A surface that mixes charged side chains with patches of hydrocarbon poses a chemical problem: a binder has to cover the greasy parts without leaving polar groups stripped of water and short of partners. The surface here belonged to a TnsA-like heteromeric transposase endonuclease subunit from Actinomycetes, and the binder was a nanobody. All structures and changes in binding came from computation, not laboratory measurement.

The target sequence: MAVRGLLETEARFVSAEGEVVSTQVRHVDGDRAVHGLPVRRIRSFAGQRNYSGLFWSVTTGGHVWYESLLELDRLWLADFDPEVVWIASQPVYLTGMDVAVRRRHTPDLLLKRRDGGFLVVDVKPEKFARLREVAEVFDWTGRVCSARGWRYEVWCGASATLLANVRWISSARRTELIDRAALDAVTSVGEAGMTIAEIWRAASSVVAEPLVKPAVMHLLWTHSWETELSVPLSGQSRITSVTGAP

The starting nanobody: QVQLVESGGGSVQAGGSLRLSCAASGYTSLRYIFGWFRQAPGKEREGVAALRLLTGTTYYADSVKGRFTVSLDNAKNTVYLQMNSLKPEDTALYYCAAVKRDPWDYLDPGEYDYWGQGTQVTVSA

In silico complex, binder last:
């Protein structure tokens, strides 16, 4: 299908003020859409489904709706990702022609990136993403996004270890809850190559012991410090990178 | 400092399968992106597949979508390219590459900083 036809795809979103906006994809203001309300939420503010819920995001300073545990996993990674500056769920209802077939789709997420661009994410377990009808809708959605100049991703999960580690360090994601003296102490003693246990012991001689671990976790959350997250995080984990190090 | 060593190349008949390996060392961050690229004689190097470590997201060139799969074995620090339903057009020198930043185009070889030496794949009719 030609790019012009894809750009004529109808896009309907709900603004932050609750206004329903319907326009062609070529005319969608990404900033209005990403700060908008979920398009499917119109019918259901009163209840929760078994797998539905609200995710509190440090990135947005507010809650983001999700409808599956896999979507929740993707939200944790989006909140951790330093290149993501805003997160919206169910951002837009797309309707249009894929050659001779009429298609409709609501992507799961819209992410605004630090570079000013947008990433549309569909979340689906791999076996369901491979079903022909699903794959055809995702392929169409990707072509619509590409025509608009937006990135598109079908996300099927990440390792259980990575997700567990991200959730663990997320306890320290709120800067206002981190003791400043502890943060200064761990920053002062910590160097690439040291284990978390070594840093903990060194910093505990300067600040109260229970304040140290949240400060370390905060530095990992902000990517000021990095460590291997493909194995379970522990006191034996080594800091592999410090901000400003080569 | 990042070092990449490919292996697993060889000759196979059309319709066959191969799995390429890229042993990666010296990377220190989940912010790395790994890519597979290929170059046929007389052609420009082109992107085949990429893997974003931070999210586990994969990207594929249209010419290989559905036939090739990129994956990571965290325990072995090895990135794989599973190539199924191979065609003579897939004959090329295959390279593993890496970069520590978020490229605009994950399949653009100009976005990548670290490269392996390559492994030859030959697909006969």
């Amino acid at each position: 299908m030609a790019v012009r036809g894809l750009l004529e795809t109808e896009a309907r979103f709900v603004s932050a003020e609750g206004e329903v906006v319907s326009t062609q994809v070529r005319h969608v203001d990404g900033d209005r859409a990403v700060h908008g309300l979920p398009v499917r939420r119109i019918r259901s503010f009163a209840g929760q489904r078994n797998y539905s819920g609200l995710f509190w995001s440090v990135t947005t300073g507010g809650h983001v709706w999700y409808e599956s545990l896999l979507e929740l996993d993707r939200l944790w990674l989006a909140d951790f990702d330093p290149e993501v500056v805003w997160i919206a769920s169910q951002p837009v209802y797309l309707t249009g022609m894929d050659v001779a077939v009429r298609r409709r789709h609501t992507p799961d997420l819209l992410l605004k990136r630090r570079d000013g661009g947008f990433l549309v994410v569909d979340v689906k377990p791999e076996k369901f993403a491979r079903l022909r009808e699903v794959a055809e809708v995702f392929d169409w959605t990707g072509r619509v996004c590409s025509a608009r100049g937006w990135r598109y991703e079908v996300w099927c999960g990440a390792s259980a270890t990575l997700l567990a580690n991200v959730r663990w360090i997320s306890s320290a994601r709120r800067t206002e809850l981190i003791d400043r003296a502890a943060l200064d102490a761990v920053t002062s003693v910590g160097e690439a190559g040291m284990t978390i246990a070594e840093i903990w012991r060194a910093a505990s001689s300067v600040v109260a012991e229970p304040l140290v671990k949240p400060a370390v976790m905060h530095l990992l959350w902000t990517h000021s410090w990095e460590t291997e997250l493909s194995v379970p995080l522990s006191g034996q984990s080594r800091i592999t990178s410090v901000t400003g190090a080569p | 400092q990042v070092q990449l060593v490919e292996s697993g190349g060889g000759s196979v008949q059309a319709g066959g399968s191969l799995r390429l390996s890229c042993a990666a060392s010296g990377y220190t961050s989940l912010r790395y992106i790994f890519g597979w690229f290929r170059q046929a004689p007389g052609k420009e190097r082109e992107g085949v597949a990429a893997l974003r470590l931070l999210t586990g997201t994969t990207y594929y060139a249209d010419s290989v979508k559905g036939r090739f799969t990129v994956s990571l074995d965290n325990a072995k620090n090895t990135v794989y390219l599973q190539m199924n339903s191979l065609k003579p057009e897939d004959t090329a020198l295959y390279y593993c590459a890496a970069v520590k930043r978020d490229p605009w185009d994950y399949l653009d070889p100009g976005e990548y900083d670290y490269w392996g030496q390559g492994t030859q794949v030959t697909v006969s009719a």

Residues are numbered sequentially along each chain, without an antibody numbering scheme. In the starting model, the binder's CDR1 reached target E226 and L229, CDR2 lay against F80, D81, E153 and W155, and CDR3 met E226, R113 and R151. Each round altered the best design so far, called the parent.

The first round tried T57Y in CDR2, and the variant was predicted to bind less avidly than the parent. The threonine had packed against target E153 and hydrogen-bonded to it. With tyrosine, no reliable binding mode emerged, perhaps because the ring was too large for a spot so close to the target's strand.

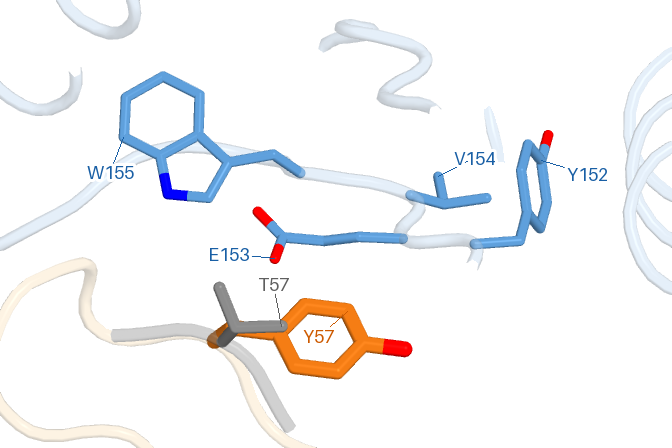
T57Y beside target Y152, E153, V154 and W155, with the old side chain gray, the new one orange and target residues blue. These views use one predicted model apiece and draw its polar contacts as dashes; only those that persist from model to model count as bonds in the text.

For L54N, also in CDR2, modelled binding deteriorated. The leucine had rested on target F80 and D81, whereas the asparagine variant could not be placed with confidence. A polar amide was presumably poor cover for a phenylalanine ring.

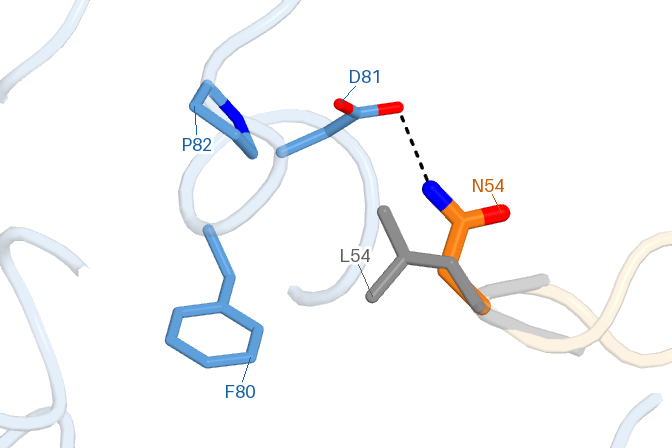
L54N with target F80, D81 and P82.

With T55V next door, the nanobody was expected to bind less strongly. T55 had hydrogen-bonded to target W155 through its backbone, and the variant's position on the target was uncertain. Valine is threonine with a methyl in place of the hydroxyl, so that hydroxyl may have mattered, although the contacts did not show how.

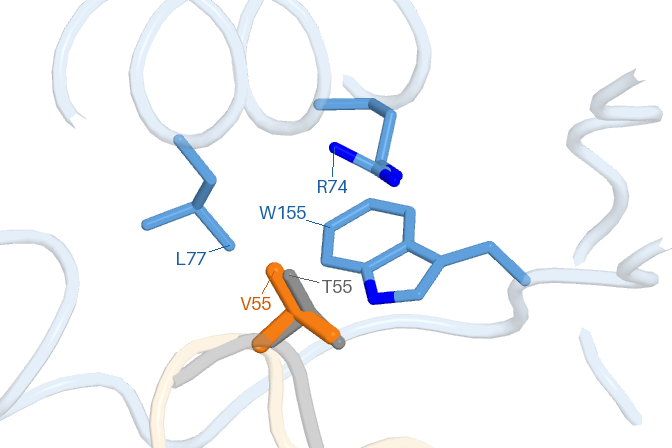
T55V near target R74, L77 and W155.

Next came T57S, predicted to enhance binding greatly. Serine kept the hydrogen bond to target E153 while giving up threonine's packing, and the binder's Y59 gained its own hydrogen bond to that glutamate. Together with the tyrosine result, this suggested a tight spot where shedding a methyl let CDR2 settle. T57S entered the parent.

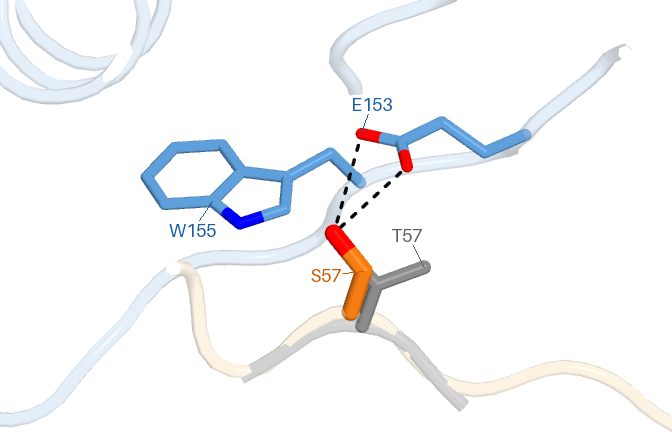
T57S with target E153 and W155.

The computed outcome of K100F, in CDR3, was a loss of binding. Lysine's salt bridge to target E226 gave way to packing on A245 and P246, while the binder's R31 and Y32 also reached that loop. In this parent, the new contacts apparently did not repay the lost charge pair.

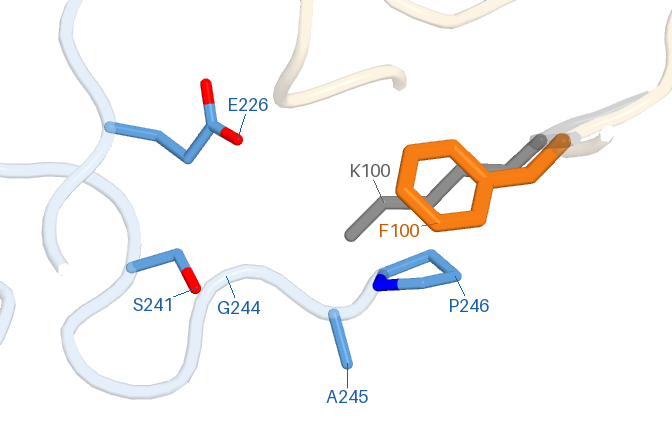
K100F among target E226, S241, G244, A245 and P246.

The S29N variant, altered in CDR1, was predicted to bind far less avidly than the parent. Asparagine hydrogen-bonded to target E226 as serine had, and packed against it too. These contacts did not explain the drop, a reminder that more contact need not mean a better fit.

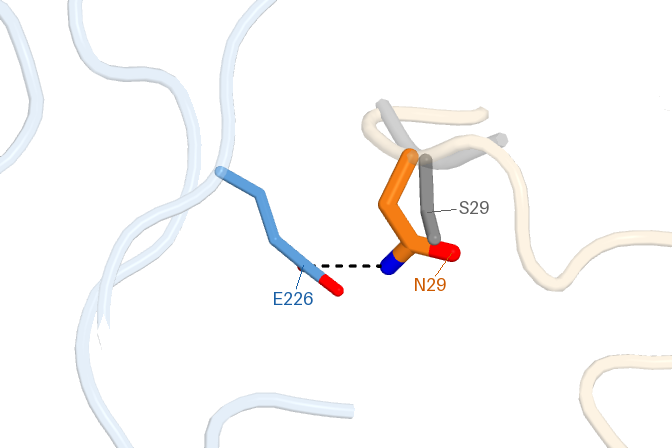
S29N beside target E226.

For Y106L in CDR3, predicted binding improved. Both side chains packed on target R151, but with leucine present, the binder's Y59 also packed on R151 and E153. The binder's W104 traded target D115 for G149, and its D102 no longer sat close to the like charge of E83. The smaller residue may have let its neighbors seat better, and it was kept.

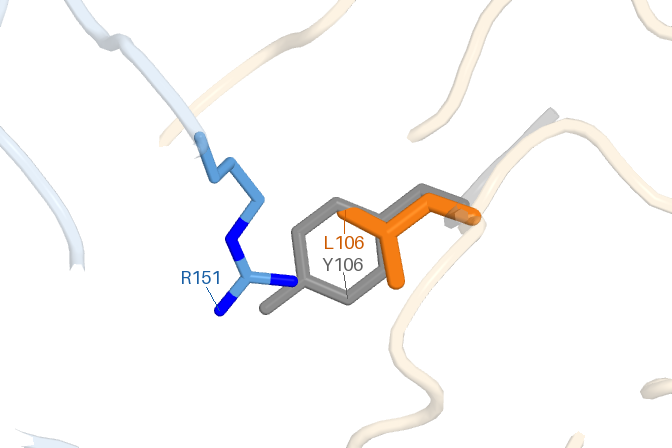
Y106L against target R151.

When K100F was made in this new parent, the nanobody was expected to bind much less strongly. The salt bridge to target E226 was again lost, and this time the ring found no lasting partner. New contacts from the binder's S29 to E226 and from framework N74 to S230 seemed little compensation.

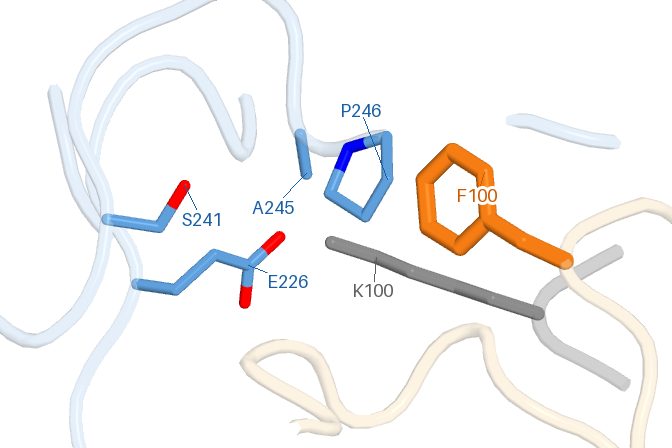
K100F with target E226, S241, A245 and P246.

The prediction for I33T, in CDR1, was enhanced binding. Neither residue made sustained contact with the target, and the binder's R31 actually lost its packing on P82 and its salt bridge to E83. The contacts offered no explanation, though an effect on loop shape was possible. I33T was carried forward.

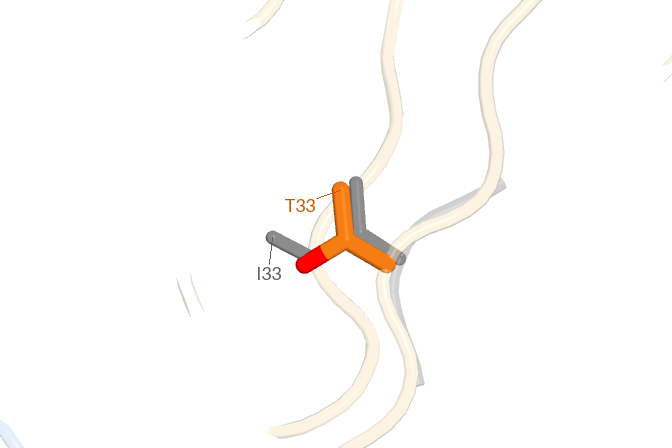
I33T, with no target residue close enough to be drawn.

P103L, in CDR3, resulted in a modelled loss of binding. Leucine preserved proline's backbone hydrogen bonds to target R113 and R151, but the binder's D102 lost its backbone bond to R113, and L54 came off F80. Proline restricts the backbone, so it may have been holding the loop in a useful shape.

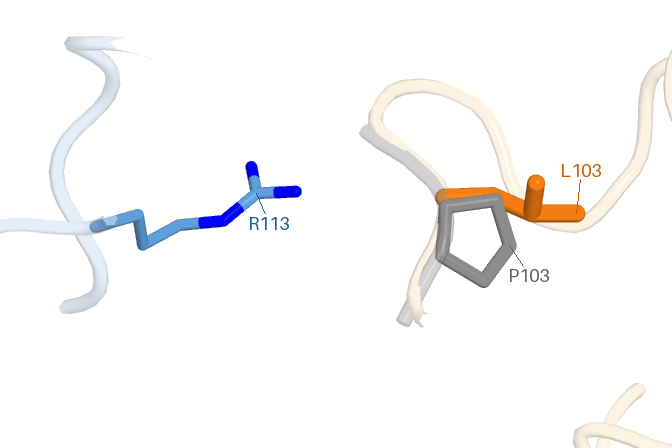
P103L beside target R113.

The Y59S variant, in CDR2, was expected to bind about as well as the parent. Tyrosine had packed on target R151 and E153 and hydrogen-bonded to the latter. Serine did none of this, though the binder's R31 returned to P82. The tyrosine's contacts thus looked dispensable by this stage, but with no gain, the parent stood.

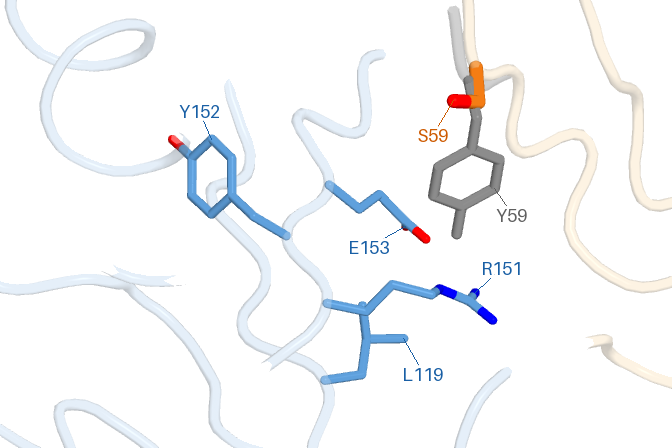
Y59S near target L119, R151, Y152 and E153.

For S29I, computed binding persisted essentially unchanged. The hydrogen bond to target E226 disappeared, and isoleucine only grazed E228. That bond was apparently not essential, and since isoleucine was tolerated, size alone could not account for the earlier asparagine result. Serine stayed.

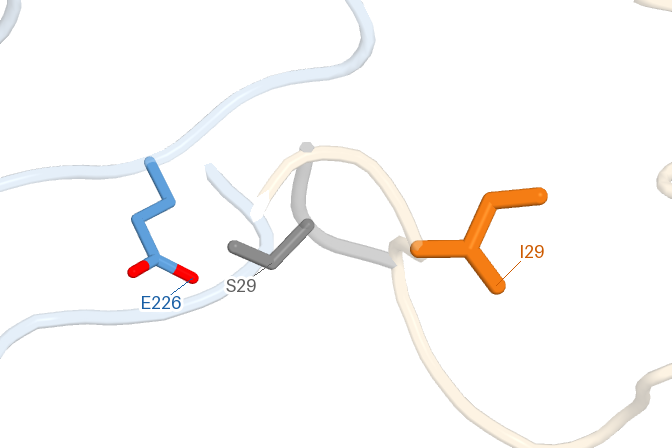
S29I near target E226.

With L53V/L54M/T55L in CDR2, the nanobody was expected to bind less strongly. Valine lost leucine's faint touch on target L162, methionine still covered F80 and D81, and L55 kept the backbone bond to W155 while adding packing on R74 and L77. The binder's Y59 stopped packing on E153 as S57 began to. No single change could be blamed, although losing the hydroxyl at 55 echoed T55V.

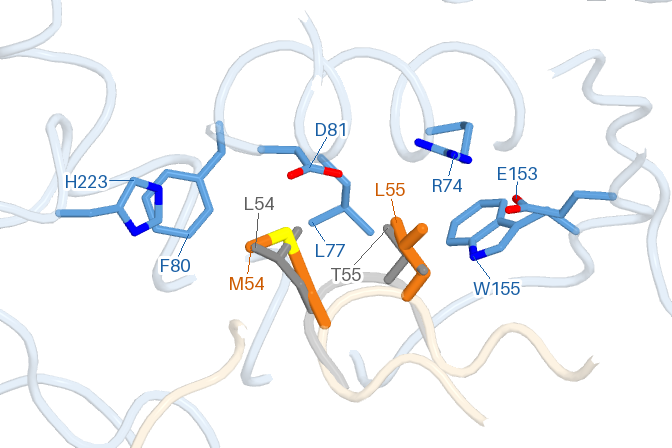
L54M and T55L with target R74, L77, F80, D81, E153, W155 and H223.

S29D/L30N/L54F came next and was predicted to reduce binding. Aspartate replaced a hydrogen bond to target E226 with a close approach of like charges, and N30 only brushed L162 and L229, where leucine had packed on L229. F54 extended its packing beyond F80 and D81 to P82 and H223, while the binder's R31 left H223. Repulsion and poorer hydrophobic cover were plausible causes, but the three changes were not separated.

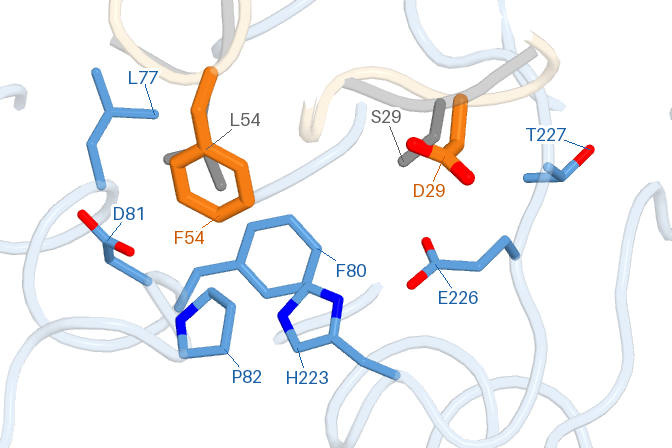
L54F and S29D with target L77, F80, D81, P82, H223, E226 and T227.

The computed outcome of T55D was a large loss of binding. Where threonine had made its backbone bond to target W155, aspartate left no dependable model of the complex. A carboxylate would be costly to bury near L77 and W155, and might also be repelled by E153. Neither a greasier nor a charged replacement had matched threonine.

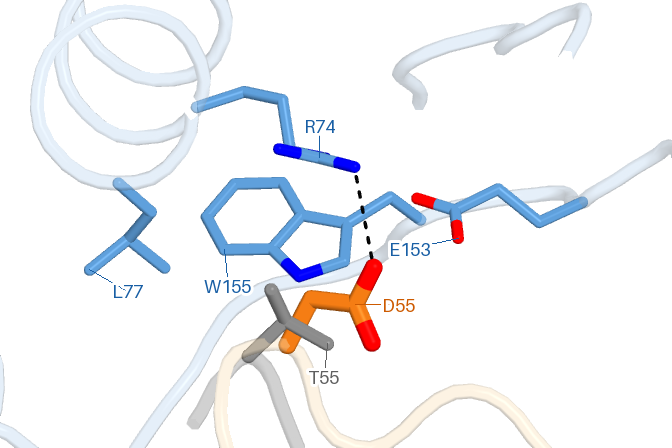
T55D among target R74, L77, E153 and W155.

The L30I/G56E/K100F variant, altered in all three CDRs, was predicted to bind more avidly than the parent. I30 kept the packing on target L229. Glycine 56 had made no steady contact, but glutamate packed on A158, S159 and L162 and hydrogen-bonded to both the side chain and backbone of S159. F100 lay on G244, A245 and P246, giving up lysine's salt bridge to E226 and its hydrogen bond to the A245 backbone. Meanwhile, the binder's Y27 hydrogen-bonded to E226 and packed on S241 and A245. All three changes entered the parent.

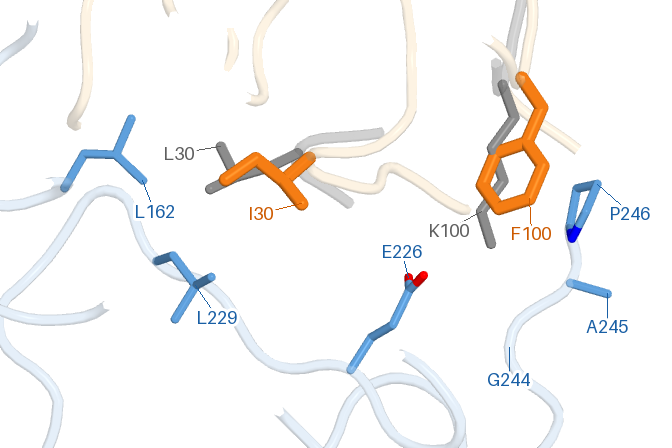
K100F and L30I with target L162, E226, L229, G244, A245 and P246.

For the reversion F100K, predicted binding stayed about the same. Lysine regained the salt bridge to target E226, while the ring's packing was lost, as was the binder's Y27 packing on A245 and P246. The preceding gain therefore seemed to come from L30I and G56E rather than the phenylalanine. The glutamate's new contacts made it the likelier source, though it was never tried alone. The parent kept F100.

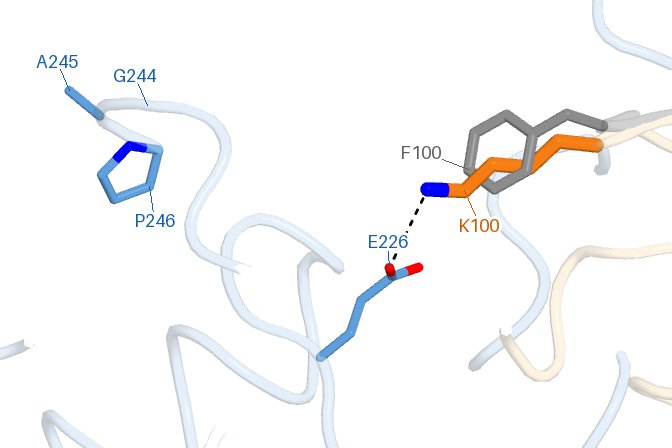
F100K with target E226, G244, A245 and P246.

The best design overall carried L30I/I33T/G56E/T57S/K100F/Y106L. It had a confidently modelled interface and was predicted to bind far better than the starting nanobody.

Its sequence: QVQLVESGGGSVQAGGSLRLSCAASGYTSIRYTFGWFRQAPGKEREGVAALRLLTESTYYADSVKGRFTVSLDNAKNTVYLQMNSLKPEDTALYYCAAVFRDPWDLLDPGEYDYWGQGTQVTVSA

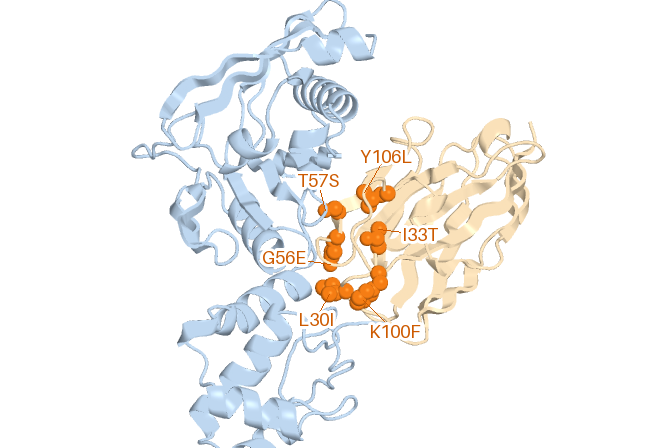
The final complex, with the target pale blue, the binder pale orange and the side chains that differ from the start as orange spheres.

For this target, the predictions favored a closely fitted CDR2: leucine at binder position 54 over target F80, threonine at 55 by W155, and a small serine at 57 bonding to E153. Glutamate at 56 reaching S159 and an aliphatic residue at 30 on L229 were supported as a pair, and threonine at 33 helped without touching the target. In CDR3, proline at 103 and leucine at 106 were preferred along target R113 and R151. The salt bridges from binder R52 to D81 and from D102 to R113 and R151 were part of the modelled interface but were never tested. Position 59 tolerated serine, and lysine was the safer residue at 100, since phenylalanine matched it only in the design that also had I30 and E56. The predictions argued against a large ring at 57, asparagine at 29 or 54, valine or aspartate at 55 and, more tentatively, an acid at 29 facing target E226.